Designing a minibinder against an aldehyde-activating protein

How can a small helical protein cover exposed hydrophobic side chains while satisfying the polar groups around them? This site on an aldehyde-activating protein from Alphaproteobacteria mixes aliphatic and aromatic surfaces with amides, arginines and loop backbone. Burying the first kind is generally favorable, while burying the second is costly unless new hydrogen bonds replace those made with water.

Target sequence: MTRKAHCCCGACSIEVEGDPVLNAVCHCGNCKRRTGSAFGWSAYFADERVTARAGDFGLYEITGANPQQRWFCAACGTTLLWKADAWPARTGVAGGCFTEIPLPEPTATVSNNGRCAWLGLPGDWRTAL

Starting binder, 63 residues: NDDDDYDDMKKMFELMLLAAKEMSKEELQEVIQQIKNFAKKQKDEERKKVLEELLEEFRKELQ

Here is the predicted structure of the unmutated complex.
């Protein structure tokens, strides 16, 4: 199944094939600041499943303990995808940007110390650490 | 700041460990090698120690 995630204005997109290898929400501060929301929806795909990338992206490089490259639409600012040095064979994609053929429900929740107290999540989602 | 940096690193490995439960042995061996390579690049000895401890969790998934 081919899915397309696109930015707010539609100028940038990424196409994937199949389901993510990990479909999670993340409550860390970095994901909250990335989205301006209570959490980030982080869907990870094997790199070979990322079949197309279109549009004019800007790059935001994160240095420090978890070096990452974030690609955002140069026109509207939507962050669509990222790479992390710690997991080089995978591509993270903003799960909420798949609006035409949505991803399945997330199966995991991470960085749970950062979860907003007012946010309830399904109890059968997996956790680690 | 430094606390946010460590949290971001920890969350990445939390994500990878969750994914490891669905991996084949071949995929898991590749991930373990990737974590070893990442750990070698760390300048902070405390980070290296934490990463070595996390590696044990991934090795348990090979069982």
């Amino acid at each position: 199944m081919t899915r397309k995630a696109h930015c707010c204005c539609g100028a940038c997109s990424i196409e994937v094939e199949g389901d993510p290898v990990l479909n999670a929400v993340c409550h860390c501060g970095n994901c909250k600041r990335r989205t301006g929301s209570a959490f980030g929806w982080s869907a990870y795909f094997a790199d070979e499943r990322v079949t197309a990338r279109a549009g004019d992206f800007g790059l935001y490089e994160i240095t420090g303990a978890n070096p990452q490259q974030r690609w955002f639409c140069a026109a509207c600012g939507t962050t669509l995808l990222w790479k992390a040095d710690a997991w080089p064979a995978r591509t993270g994609v903003a799960g909420g940007c798949f609006t035409e053929i949505p991803l399945p429900e997330p199966t995991a929740t991470v960085s749970n110390n950062g979860r907003c107290a007012w946010l309830g999540l399904p109890g059968d989602w997996r956790t680690a650490l | 700041n430094d606390d946010d940096d460590y949290d971001d690193m920890k969350k990445m490995f939390e994500l990878m460990l969750l994914a490891a439960k669905e991996m084949s042995k071949e995929e898991l061996q590749e991930v373990i090698q990737q974590i070893k390579n990442f750990a070698k690049k760390q300048k902070d000895e405390e980070r290296k120690k934490v990463l070595e401890e996390l590696l044990e969790e991934f090795r348990k998934e090979l069982q």

The binder meets the target mainly through helix 1, with smaller contributions from helices 2 and 3. Each design adds mutations to the template, meaning the best design so far, and is compared with it. All structures and effects reported here come from computational prediction, not measurement.

1. Is Leu18Tyr/Glu22Trp/Arg47Ile a predicted gain, a loss or no change? Result: A loss. In the template, binder Leu18 lies against the target's Arg126, Thr127 and Ala128, Glu22 grazes that arginine, and Arg47 in helix 3 touches target Ala65. The variant cannot be placed reliably, so its contacts are unknown. The new aromatic rings may crowd the end of helix 1, but no mutation can be singled out. The template stays.

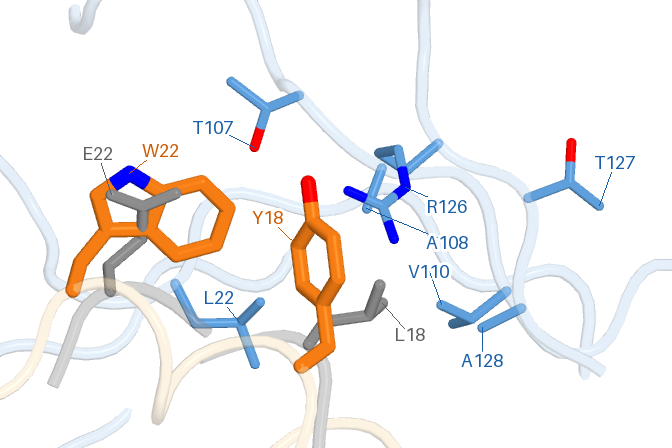
Leu18Tyr and Glu22Trp, with old side chains gray, new ones orange and target residues blue, including Leu22, Ala108, Arg126 and Ala128. The close-ups each come from a single predicted structure, whose polar contacts are dashed; some don't hold up in repeat predictions, and the text doesn't count them.

2. Is the Asn37Asp variant predicted to bind the target more strongly? Result: No, it appears comparable. Binder position 37, in helix 2, makes no lasting contact with the target as either an amide or an acid, which probably explains why the added charge matters little. The mutation is not kept.

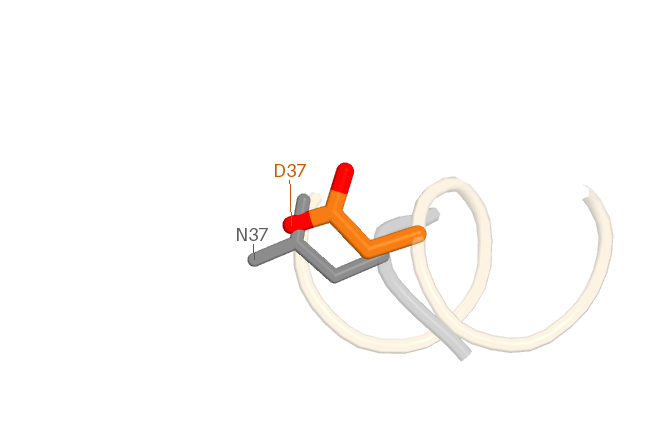
Asn37Asp, with no target residue near enough to be drawn.

3. Does Leu18Asn undermine the template's predicted binding? Result: No, it builds on it, by a large margin. Binder Leu18 rests along target residues 126 to 128. The smaller Asn18 touches target Ala108 instead, keeps the backbone hydrogen bond to Arg126 and adds a further hydrogen bond to it. Binder Glu22 now reaches the target's Val21 and Arg90, and binder Met9 meets target Asn66, while the binder's Gln34 and Arg47 lose their contacts. The gain may come from the new polar contact, from a subtly different seating of helix 1, or both. This design becomes the template.

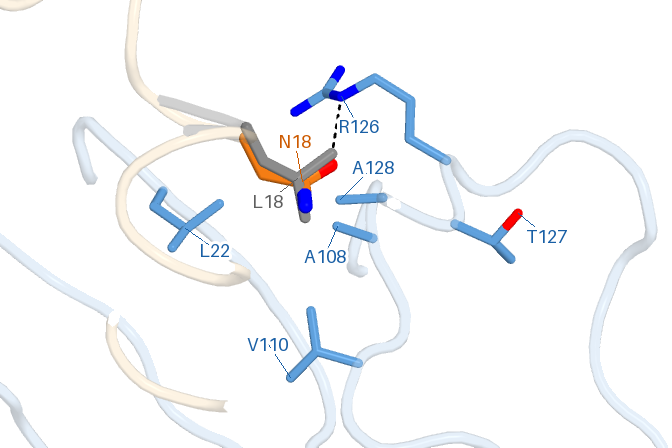
Leu18Asn beside the target's Ala108, Arg126, Thr127 and Ala128.

4. How does Asp8Thr/Ala19Gly/Leu54Met compare with the template in the model? Result: It probably underperforms, and by a lot. In the template, binder Asp8 hydrogen-bonds to the target's Asn30, Asn66 and Gln68, while binder Ala19 and Leu54 touch target Trp87 and Leu129, respectively. No dependable arrangement emerges for the variant. Threonine may be a poor substitute for a carboxylate among those amides, and glycine both removes a methyl group and tends to loosen a helix, but these effects cannot be separated. The template stays.

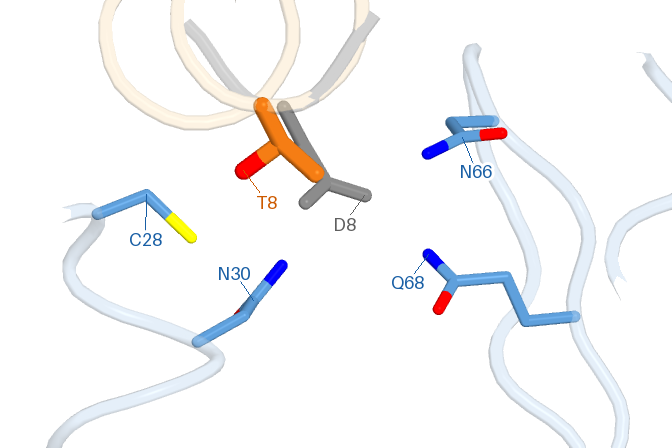
Asp8Thr, with the variant laid onto the template's pose, near the target's Cys28, Asn30, Asn66 and Gln68.

5. Would Glu14Tyr/Glu53Asp be a gain or a loss for predicted binding? Result: A large loss. Binder Glu14, midway along helix 1, touches target Val110 and hydrogen-bonds to the backbone of Ser111. Tyrosine gives up both and leans on the target's Ala128 and Leu129. In helix 3, the shorter Asp53 no longer holds that leucine, nor does its neighbor Leu54, and binder Asn18 leaves target Ala108. The ring may displace helix 3 from the target's tail, or aspartate may simply lack the reach. Neither mutation is kept.

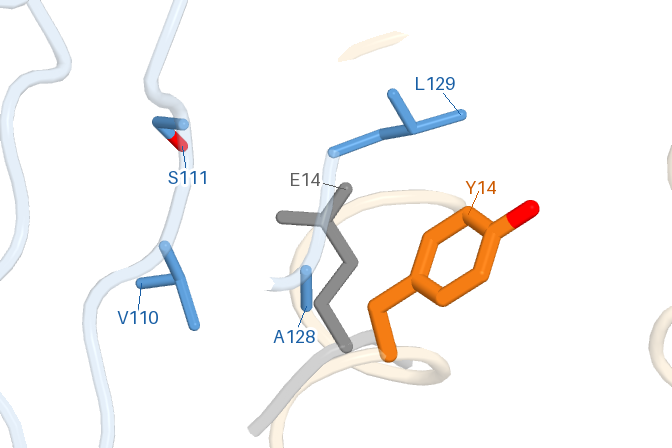
Glu14Tyr among the target's Val110, Ser111, Ala128 and Leu129.

6. Is Lys11Pro expected to leave the target bound more firmly? Result: No, much less firmly. Binder Lys11 lies across the target's Cys26 and Cys28, whereas proline reaches only Cys28. The binder shifts: its Asp5 moves from target Ala65 to Gly29 and Asn30, and its Asp8 loses hydrogen bonds to target Asn66 and Gln68. Proline lacks the backbone NH that a helix relies on, so distortion of helix 1 is a likely cause. The template stays.

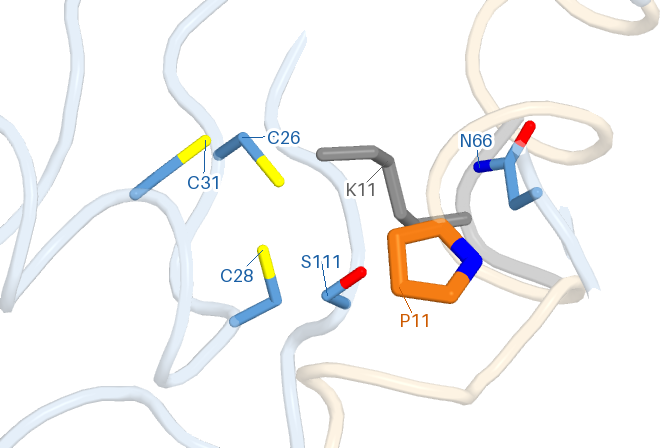
Lys11Pro near the target's Cys26, Cys28, Cys31 and Asn66.

7. Gain, loss or no change in the prediction for Glu14Asp/Glu53Arg/Leu54Phe? Result: No change. Binder Asp14 still touches target Val110, adds Ala128, and hydrogen-bonds to the backbone of Leu129 in place of Ser111. The binder's Arg53 and Phe54 both keep contact with that leucine, and its Leu17 joins them. The target's tail seems to accept quite different neighbors, perhaps provided they still reach it. The mutations are not kept.

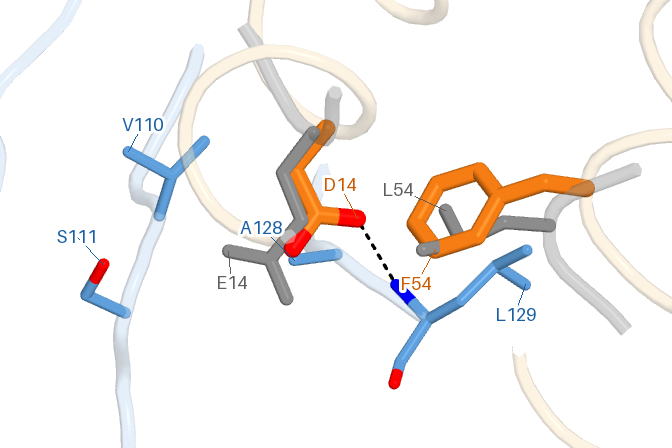
Glu14Asp and Leu54Phe with the target's Val110, Ser111, Ala128 and Leu129.

8. Is the Lys11Met/Leu15Lys variant predicted to bind more strongly? Result: No, it appears comparable. Binder Met11 covers the same cysteines as lysine did. Binder Lys15 keeps leucine's contacts with the target's Leu22, Tyr44 and Val110, reaches Cys26, and hydrogen-bonds to Ser42 and Tyr44. Its carbon chain plausibly stands in for leucine while its amine finds hydroxyl partners. Binder Asp8 loses hydrogen bonds to target Asn66 and Gln68, which may offset any benefit. The template stays.

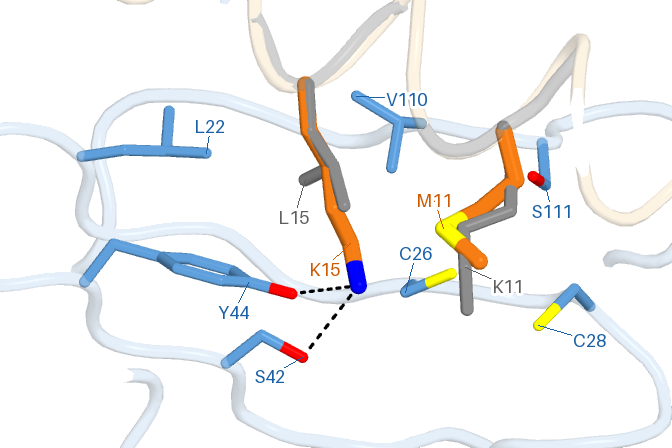
Leu15Lys and Lys11Met with the target's Leu22, Cys26, Cys28, Ser42, Tyr44 and Val110.

9. Does Met12Gln/Glu57Lys undermine the template's predicted binding? Result: No, it builds on it. Binder Met12 touches the target's Asn66, Ala84 and Trp87; glutamine keeps only Asn66 but hydrogen-bonds to it, amide suiting amide. In helix 3, Glu57 has no stable partner, whereas Lys57 hydrogen-bonds to the backbone of target Ala128 and lies against Leu129. Binder Asn18 loses its extra hydrogen bond to target Arg126. Either mutation could account for the gain, and both enter the template.

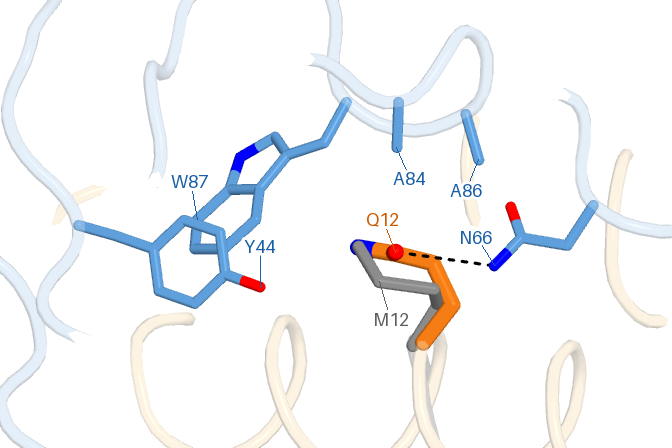
Met12Gln among the target's Tyr44, Asn66, Ala84, Ala86 and Trp87.

10. How does Lys10Ile/Leu15Lys fare against the template in the model? Result: It probably underperforms by a wide margin. In the template, binder Lys10 only brushes target Leu129, while binder Leu15 sits on the target's Leu22, Tyr44 and Val110. The variant's position is too uncertain to give contacts. Lys15 is tolerated in design 8, so context seems to matter: here it has a positive Lys11 one turn away and Gln12 in place of methionine. Ile10 may also contribute. Neither mutation is kept.

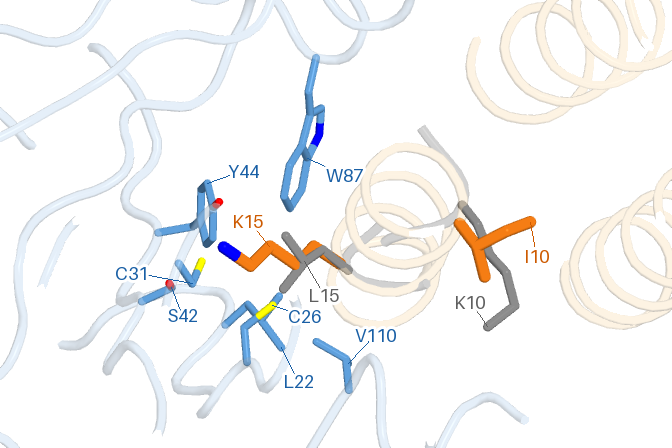
Leu15Lys and Lys10Ile, with the variant laid onto the template's pose, near the target's Leu22, Ser42, Tyr44 and Val110.

11. Would Glu22His be a gain or a loss for predicted binding? Result: Neither one. At the end of helix 1, histidine touches target Val21 and makes a backbone hydrogen bond to target Arg90, just as glutamate does. A bond through the backbone should depend little on the side chain, which may explain the tolerance. The template keeps Glu22.

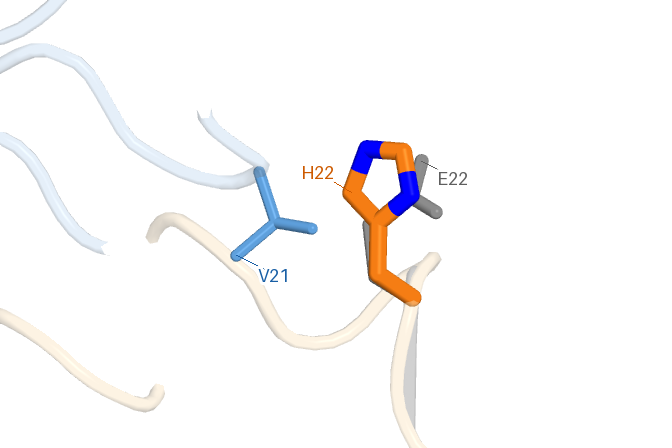
Glu22His beside the target's Val21.

12. Is Lys11Met/Asn18Leu/Glu30Asn expected to leave the target bound more firmly? Result: Yes, more firmly. Binder Met11 keeps the contacts with target Cys26 and Cys28 without bringing a charge to them. The restored Leu18 trades target Ala108 for Arg126, Thr127 and Ala128, retaining its backbone hydrogen bond. Binder position 30, in helix 2, stays off the interface. Binder Asp5 gains a hydrogen bond to the backbone of target Ala65, while binder Asp8 loses bonds to target Asn66 and Gln68. The contacts do not explain why reversing the mutation of design 3 is compatible with a gain; the other mutations may compensate, or the preference at 18 may depend on context. This design becomes the template.

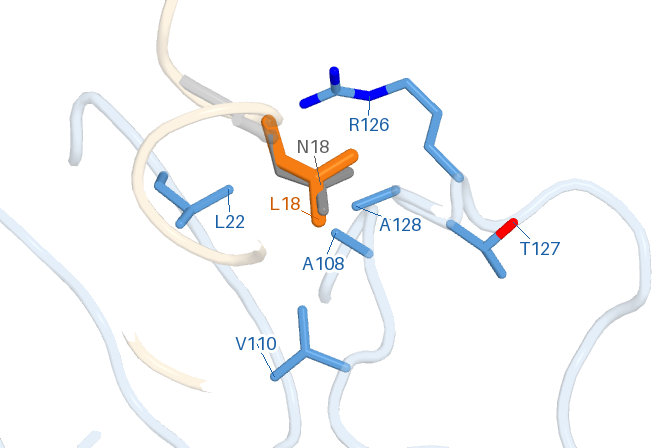
Asn18Leu beside the target's Ala108, Arg126, Thr127 and Ala128.

13. Is Met16Phe a predicted gain, a loss or no change? Result: A loss. Both side chains reach from helix 1 to the target's Ala86 and Trp87. With phenylalanine, however, the binder's Glu22 leaves target Val21, its Glu27 loses a salt bridge to target Arg90, and its Gln34 loses a hydrogen bond to the Ala86 backbone. The rigid ring may push these neighbors away, and new contacts from binder Lys10 to target Asn113 and Leu129 apparently do not compensate. The template keeps Met16.

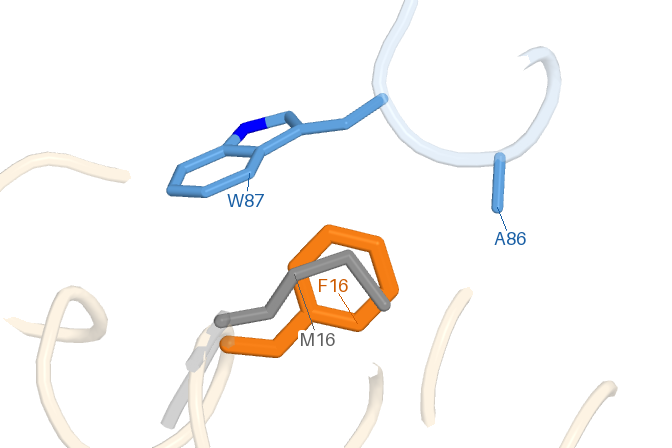
Met16Phe against the target's Ala86 and Trp87.

14. Is the Met9Gln/Leu17Glu variant predicted to bind more strongly? Result: No, it appears to bind far more weakly. In helix 1, Gln9 preserves methionine's contacts with target Ala65 and Asn66, but Glu17 loses leucine's contact with target Ala128. The binder's Asp5 and Asp8 also lose hydrogen bonds to the Ala65 and Asn66 loop, and its Met11 leaves target Cys26. Putting a charge in place of a hydrophobic contact is a plausible cause, though neither mutation is tested alone. The template stays.

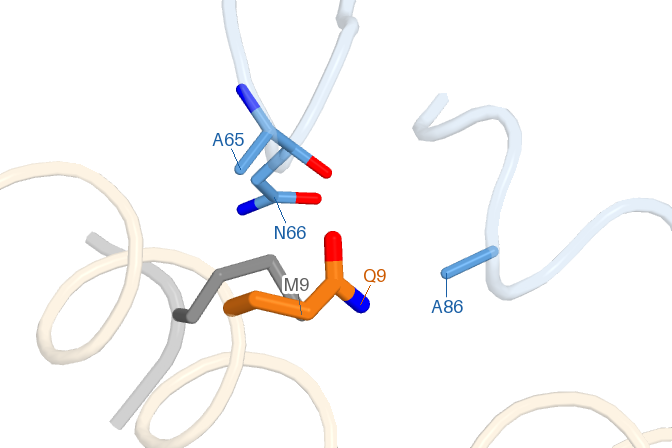
Met9Gln near the target's Ala65, Asn66 and Ala86.

15. How does Leu15Gln compare with the template in the model? Result: It probably matches it. Binder Gln15 covers the target's Leu22, Tyr44 and Val110 as leucine does, and adds a hydrogen bond to the tyrosine. That bond may just repay the cost of taking an amide out of water. The template keeps Leu15.

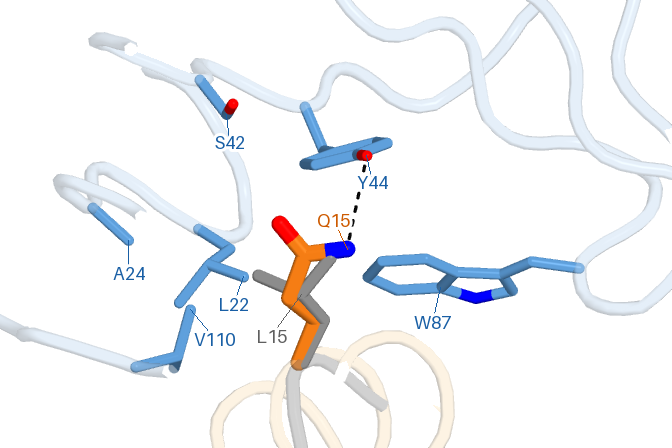
Leu15Gln among the target's Leu22, Ser42, Tyr44 and Val110.

16. Would Met9Glu/Glu53Asp be a gain or a loss for predicted binding? Result: A large loss. Binder Glu9 still touches target Ala65 and Asn66 and even hydrogen-bonds to the Asn66 backbone, but the binder's Asp5 and Asp8 lose their hold on that loop. Repulsion among these neighboring acids is one possibility. Binder Asp53 also scarcely reaches target Leu129, echoing design 5, although in both cases it comes with another mutation. Neither mutation is kept.

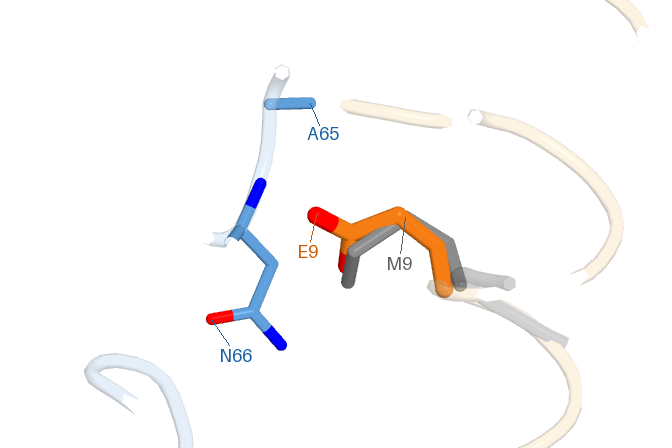
Met9Glu beside the target's Ala65 and Asn66.

The best design overall is design 12, which differs from the start by Lys11Met/Met12Gln/Glu30Asn/Glu57Lys. It is predicted to bind far better than the starting binder, and its interface is modelled with confidence.

Final sequence: NDDDDYDDMKMQFELMLLAAKEMSKEELQNVIQQIKNFAKKQKDEERKKVLEELLEKFRKELQ

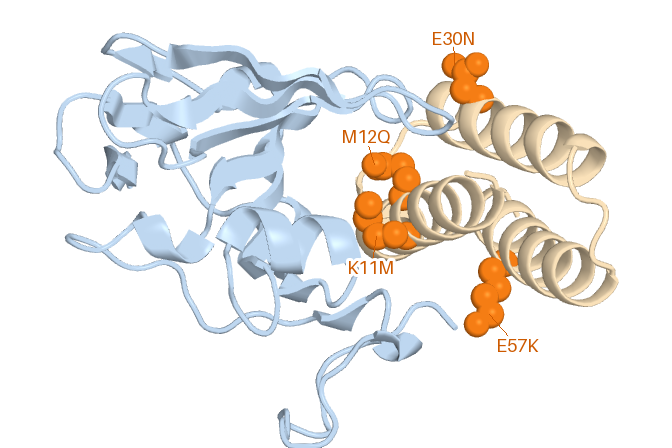
The final complex, with the target pale blue, the binder pale orange and the side chains that differ from the start as orange spheres.

The predictions favor an unbroken helix 1 with a largely hydrophobic face. Binder Met11 covers target Cys26 and Cys28, binder Leu15 meets target Leu22, Tyr44 and Val110, binder Met16 and Ala19 flank target Trp87, and binder Leu17 touches target Ala128. Position 15 also accepts glutamine, and lysine in one setting, both hydrogen-bonding to the tyrosine. Position 18 makes a backbone bond to target Arg126 as either leucine or asparagine, each of which appears in an improved design.

Around that face, the favored binder meets the target's Asn30, Ala65 and Asn66 with its own polar Asp5, Asp8 and Gln12, supported by Met9. Its Glu22 and Glu27 engage target Arg90, and side chains with enough reach at binder positions 53, 54 and 57 hold the target's tail. The predictions disfavor proline at binder position 11 and phenylalanine at 16. With less certainty, because these appear only in combinations, they also argue against threonine at 8, glutamine or glutamate at 9, tyrosine at 14 or 18, glutamate at 17, glycine at 19 and aspartate at 53.